Design review of a minibinder against a Clan AA aspartic protease from Alicyclobacillus sp. SO9

Target protease sequence, possibly one domain of the full protein: MKIDPIDGLLFVTMTLTFRGKSRTIDQLVLDTGASHSVISMDAVDDIGIYGEIDDEIVVMHGIGGVERSIRKKIDSVEFGTFKVSEVNLDFANFDAHFGINGLLGADLLTAGRFVIDLDAMELYQK

Starting sequence of the 68-residue minibinder: RLLRRLLRVAGDDADDPDVRAFIEKYAEKYEDKAEALGDDDREDFEDFIADIVERYIRHHRRRRRRRR

The predicted pose of the binder on its target:
């Protein structure tokens, strides 16, 4: 799949399916420094992804402080040629000033055995 | 403390038994976790929970309108 370089950030897209509804999320930053992928709650609000009683709140400690997300089981996630079903994803609040809808992190990149080709500006499975 | 905050967030929506049950279960689930945090972390954690509740209520209102 194509990587879109804008202002020093690398943007990709992902398609989520939850309870039979699908949404393609753009404006995801490709971030090998993120151990877990995180999606903006605002980006998925219209397909009914929100905190429910059985969802777990995840608290992570990092260099920038404490990060909070909800961990929710999603029917499927796909990007490029990679598709995985019944996968846990983290959803958090993002500041609207960032202009991003989330991070595609190492958890999904390693699960799909992806190659990040910065010469071709492509993300593909090995 | 968490329960009272979430009931204030809900306002009149707490009259709906589904909304009240969600709030009560969420407060029960996370009250002890919130108390174990330092003051700044507790406030941020409770803010996050309040946002989750507000989003739940918004979606619950949409579902009730669609049934009419």

The site on the target ran from a short helix bearing Met41 and Asp42, through a loop spanning Asp45 to Asp55, to strands bearing Ile57, Val59, Arg68, Ser69, Ile70 and Asn93. The binder's second helix lay along the target's Glu52 to Ile57. Its third helix set Phe45, Phe48, Ile49 and Ile52 around the target's Ile57, then continued toward the target's Asp45 and Tyr50.

All structures were modelled, and each mutation's effect on binding was computed rather than measured. Mutations refer to the binder, and each mutant was compared with the reference, the best design up to that point.

F48E was predicted to weaken binding relative to the starting design. The binder's Phe48, in the third helix, had rested against the target's Met41, Ile57, Arg68, Ser69 and Ile70. With glutamate there, the complex could not be modelled reliably. A charge probably made a poor substitute for a ring on this largely nonpolar patch, even with the target's Arg68 nearby.

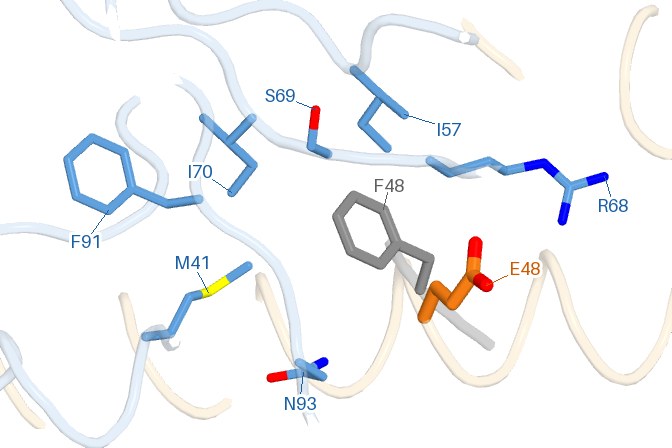
F48E beside target residues including Met41, Ile57, Arg68 and Ile70, with the old side chain in gray, the new one in orange and the target's residues in blue. Here and below, any dashes link polar atoms that lie close in one sampled model; some don't hold up in repeat predictions, and the text doesn't count them.

F22Q/K29H/F48S/R55V was predicted to diminish binding greatly, and its placement on the target was also uncertain. Besides Phe48, it replaced Phe22, which had covered the target's Glu52 and Ile53, and Lys29, which had hydrogen-bonded to the target backbone at Ile53 and Asp55. It also removed Arg55, which had engaged the target's Met41, Asp42 and Asn93. Both contacting helices thus lost nonpolar surface and positive charge, and no single mutation could be blamed.

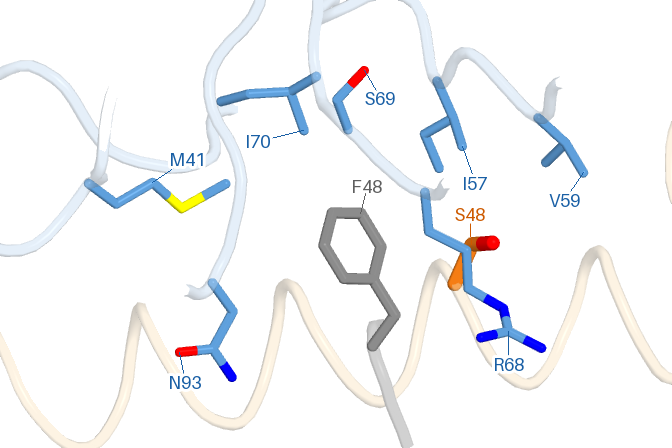
F48S, with target residues including Met41, Ile57, Arg68 and Ile70.

I23V/Y26L/D32A/D41E was predicted to strengthen binding and became the reference. Leu26, in the second helix, took over Tyr26's contact with the target's Ile53, a natural pairing of branched nonpolar side chains. Positions 23 and 32 had no lasting contact before or after, and position 41 still only grazed the target's Val66 and Arg68. Salt bridges appeared from the binder's Lys29 to the target's Glu56 and from the binder's Arg55 to the target's Asp45. The helices may have settled differently, but the gain belonged to the set as a whole.

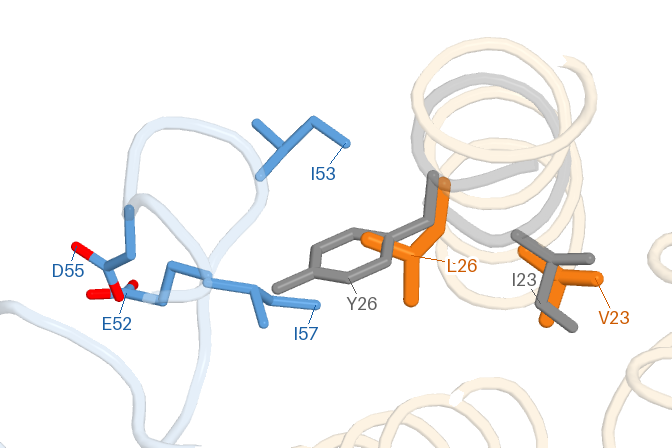
Y26L and I23V, with the target's Glu52, Ile53, Asp55 and Ile57.

E24D left predicted binding essentially unchanged and was not kept. Neither acid at this second-helix position made steady contact with the target. The bridge from the binder's Arg55 to the target's Asp45 disappeared, which suggested that it contributed little.

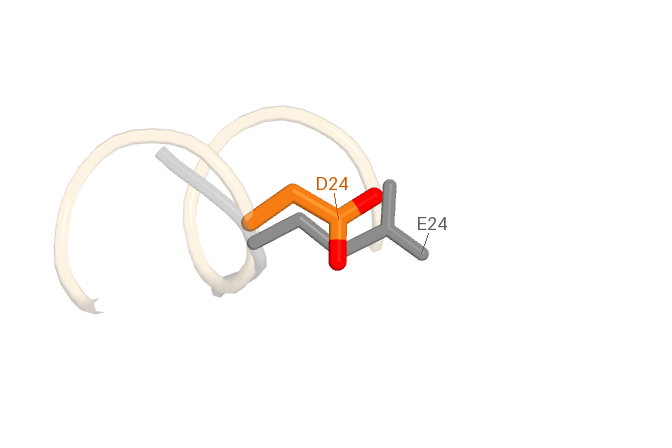
E24D, with no target residue close enough to be drawn.

With D44K, predicted binding again stayed about level, and the reference stood. Asp44, in the third helix, had only brushed the target's Arg68, whereas lysine lay against it. The bridge from the binder's Arg55 to the target's Asp45 was lost here too. Reversing the charge at this edge of the site appeared to matter little.

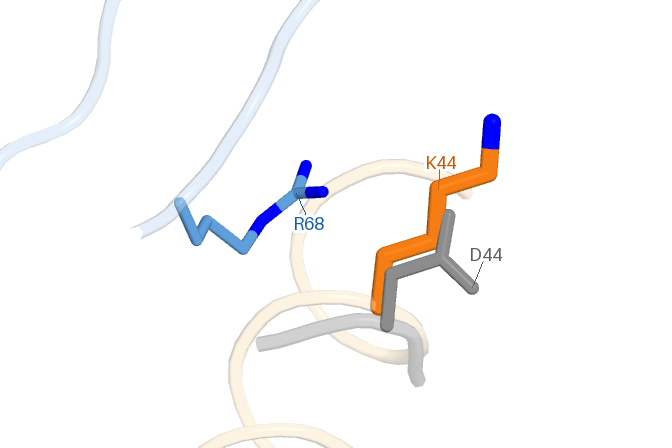
D44K, with the target's Arg68.

Binding was predicted to weaken with L26F. Phenylalanine kept leucine's contact with the target's Ile53 and also reached Glu52. However, the binder's Phe22 came off that isoleucine, and the bridges from the binder's Lys29 and Arg55 to the target's Glu56 and Asp45 were lost. The larger ring may have crowded its neighbours, so Leu26 stayed.

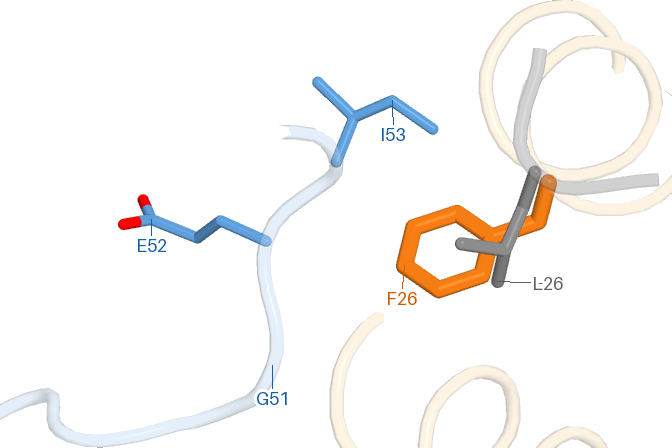
L26F, with the target's Gly51, Glu52 and Ile53.

Y56W was predicted to boost binding and was carried forward. In the reference, the third helix's Tyr56 made only glancing contact with the target's Tyr50, while tryptophan packed against it. The broader indole ring probably covered more of this loop aromatic. As a lone mutation, it could be credited with the gain.

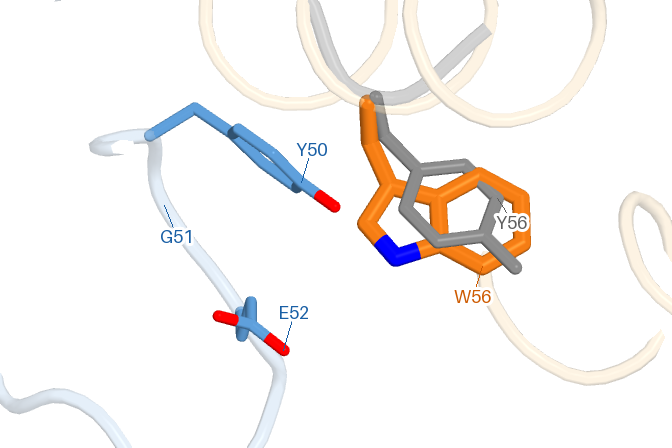
Y56W, with the target's Tyr50, Gly51 and Glu52.

R62K had no appreciable effect on predicted binding and was set aside. Arg62, late in the third helix, had formed a salt bridge with the target's Asp45, and lysine found no steady partner. The bridge seemed dispensable, perhaps because the binder's Arg58 and His59 also engaged that aspartate.

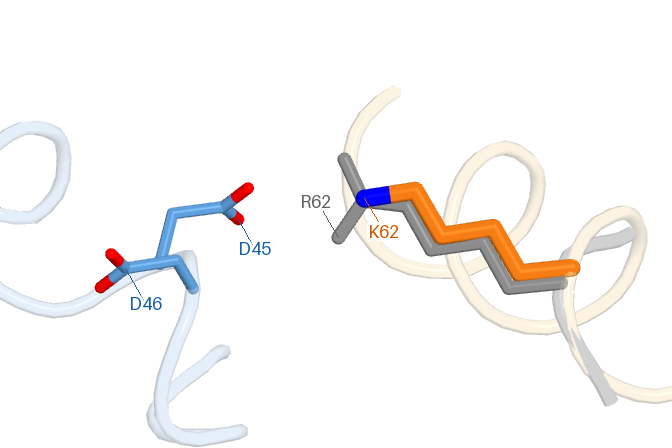
R62K, with the target's Asp45 and Asp46.

D44A was likewise predicted to preserve binding and was not adopted. Alanine, like aspartate, merely skimmed the target's Arg68. With acidic, basic and small nonpolar residues faring alike, binder position 44 looked permissive.

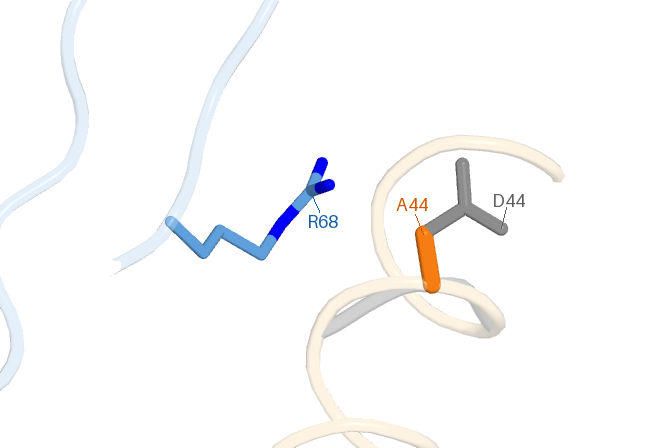
D44A, with the target's Arg68.

For F22M, the prediction was a large weakening of binding. Methionine still touched the target's Glu52 and Ile53, but other contacts shifted. The binder's Leu26 left the target's Ile53, its Ile49 left the target's Ile57, and its His59 lost a hydrogen bond to the backbone of the target's Asp45. New contacts from the binder's Lys33, Glu41 and Asp44 to the target's Val59, Val66 and Arg68, respectively, did not compensate. The rigid ring of Phe22 may have seated the binder in a way that a flexible chain could not.

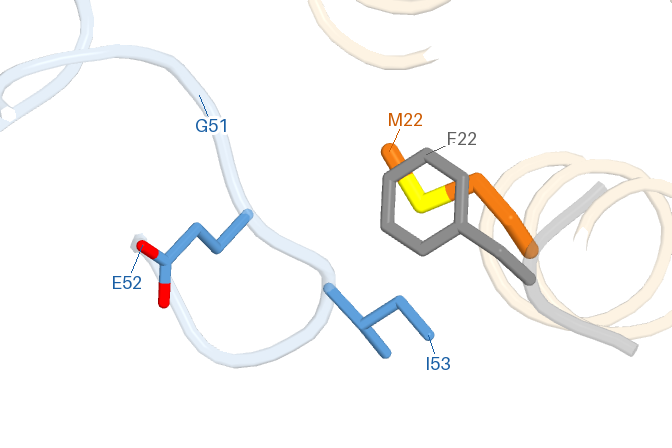
F22M, with the target's Gly51, Glu52 and Ile53.

F48M was predicted to diminish binding. Methionine retained the target's Arg68, Ser69 and Ile70 but no longer reached Met41 or Ile57, and the binder's Ile49 also lost the target's Ile57. Taken with the glutamate mutant, this suggested that the patch needed the breadth of a ring as well as nonpolar character.

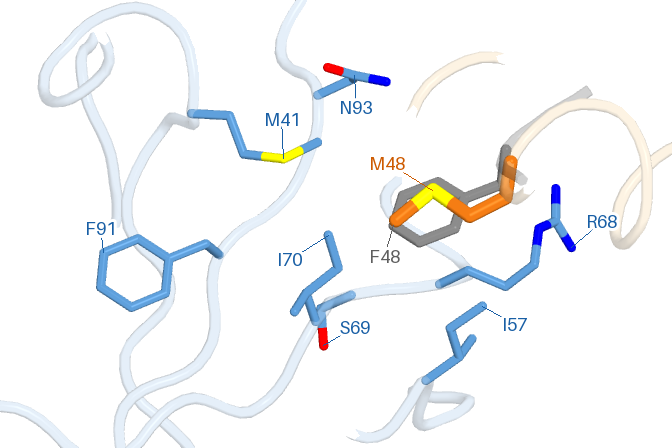
F48M, with target residues including Met41, Ile57, Arg68 and Ile70.

R62W was predicted to weaken binding sharply. Tryptophan gave up the bridge to the target's Asp45 and made no lasting contact of its own. The binder's His59 lost its hydrogen bond to the side chain of that aspartate, its Tyr30 lost one to the backbone of the target's Ile57, and its Ile49 came off the same isoleucine, although its Phe45 gained the target's Arg68. Since lysine had shed the bridge at no evident cost, the likelier cause was a bulky, uncharged ring disturbing the wider fit.

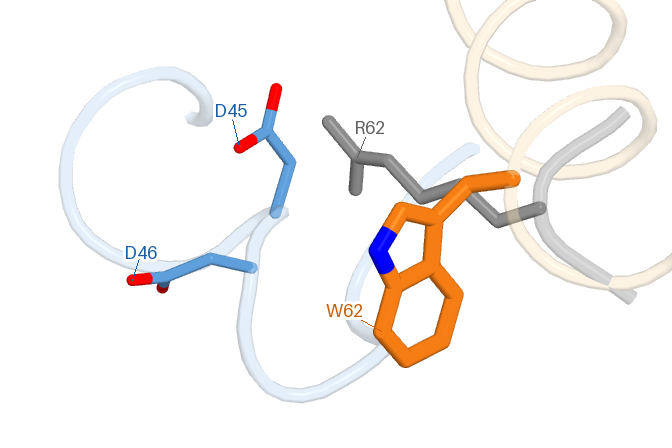
R62W, with the target's Asp45 and Asp46.

L26F/Y30H/E35A/D44K was predicted to diminish binding. His30, in the second helix, still lay on the target's Ile57 but lacked Tyr30's hydrogen bond to its backbone. Phe26 stayed on the target's Ile53, position 35 remained out of steady contact, and the binder's Lys44 and Phe45 met the target's Arg68. On an earlier reference, L26F alone had been unfavorable and D44K neutral, so the decline could not be pinned on Y30H.

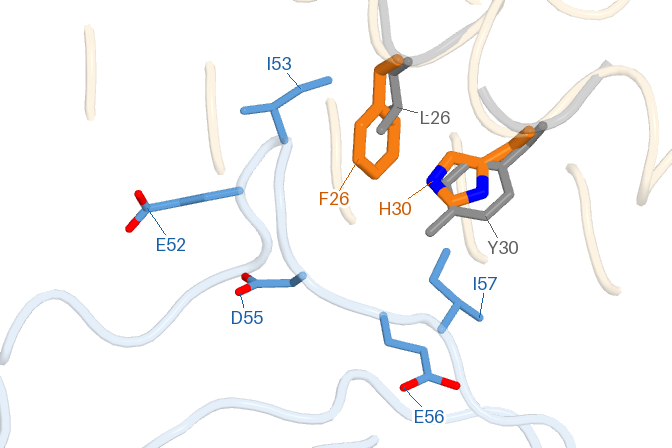
Y30H and L26F, with target residues including Ile53, Asp55 and Ile57.

A large drop in binding was predicted for H59R. His59, in the third helix, had packed against the target's Asp45 and Tyr50 and hydrogen-bonded to both the backbone and side chain of the aspartate. Arginine kept the packing and the backbone bond, and replaced the side-chain bond with a salt bridge. The binder's Ile49 lost the target's Ile57, while its Phe45 gained the target's Arg68. These contacts did not readily explain so steep a fall, though the compact imidazole may have fitted the loop better.

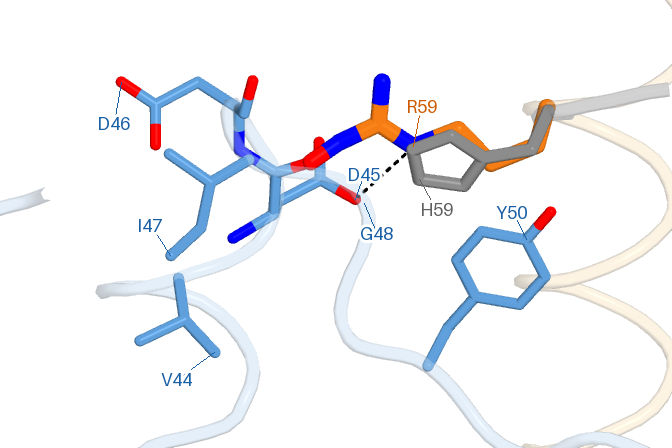
H59R, with target residues including Asp45, Gly48 and Tyr50.

K33R was predicted to strengthen binding and joined the reference. Lys33, in the second helix, had hardly reached the target's Ile57 and Val59, whereas arginine hydrogen-bonded to the backbone of Ile57. Its longer reach and planar donor group probably suited that exposed stretch of strand.

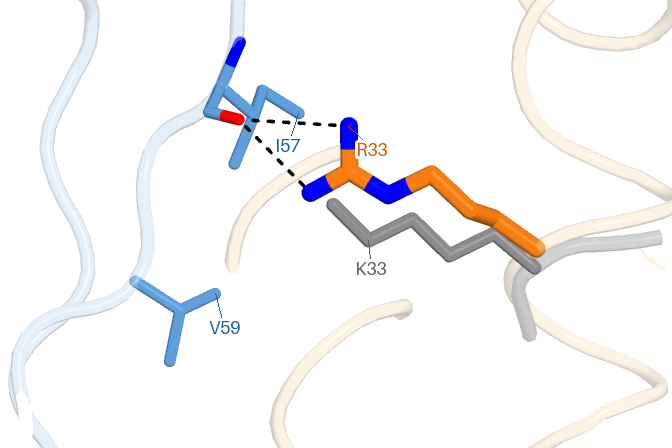
K33R, with the target's Ile57 and Val59.

K25E neither boosted nor diminished predicted binding appreciably, and Lys25 was retained. Both residues at this second-helix position leaned on the target's Ile53. The contact presumably used the carbon portion of the side chain, leaving its charge unimportant.

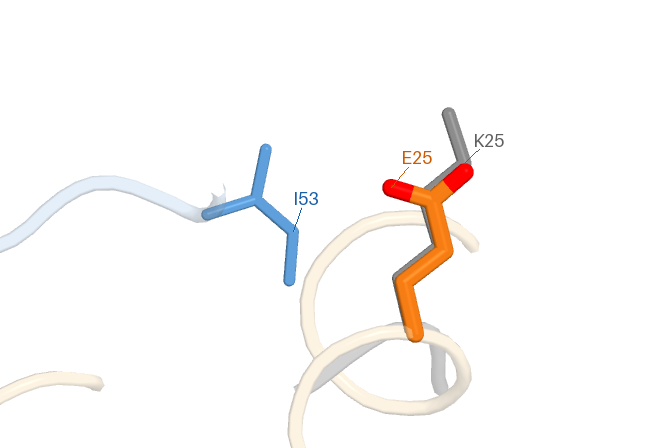
K25E, with the target's Ile53.

Predicted binding held roughly steady with R63L, which was not kept. Arg63, late in the third helix, had hydrogen-bonded to the target's Tyr50, and leucine scarcely touched it. That peripheral bond apparently added little.

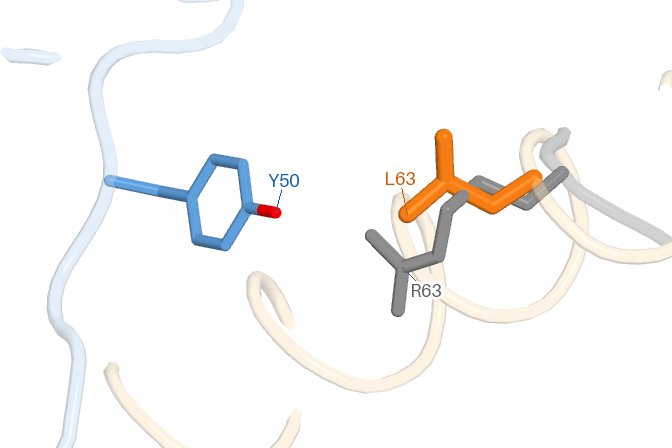
R63L, with the target's Tyr50.

The best design overall carried I23V/Y26L/D32A/D41E/Y56W/K33R. Its interface was modelled with confidence, and it was predicted to bind far more strongly than the starting design.

Final binder sequence: RLLRRLLRVAGDDADDPDVRAFVEKLAEKYEARAEALGDDEREDFEDFIADIVERWIRHHRRRRRRRR

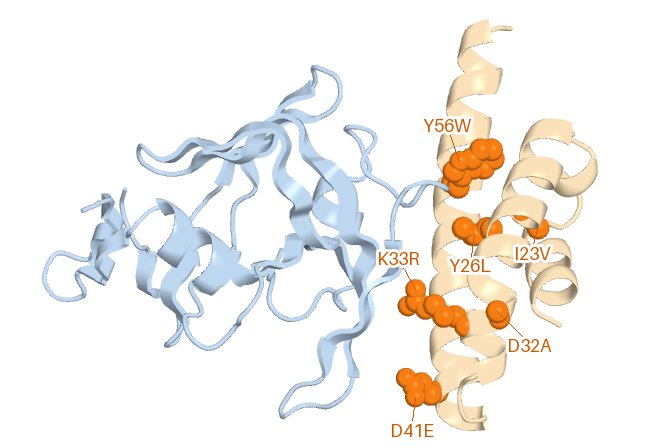
The final complex, with the target in pale blue, the binder in pale orange and the side chains that differ from the start as orange spheres.

The predictions favored a binder with well-fitted aromatic rings: Phe48 across the target's Met41, Ile57 and Ile70, Phe22 over its Glu52 and Ile53, and Trp56 against its Tyr50. Beside the target's Ile53, leucine was preferred to phenylalanine at binder position 26. The binder's Phe45, Ile49 and Ile52 completed the nonpolar cover of the target's Ile57. They were never mutated, but Ile49 lost its contact in several mutants predicted to bind more weakly.

Among polar residues, the predictions favored Arg33 at the backbone of the target's Ile57 and His59 at its Asp45 and Tyr50. The binder's Lys29 and Tyr30 also bonded to the target backbone, and its Asp51, Arg55 and Arg58 met the target's Asn93, Asp42 and Asp45, respectively, though none was tested alone. Binder positions 24, 25, 44 and 63 tolerated the substitutions tried, and position 62 accepted lysine. The predictions argued against methionine at 22 or 48, an acid at 48, arginine at 59 and tryptophan at 62. They also argued against trading a well-fitted side chain for an extra salt bridge.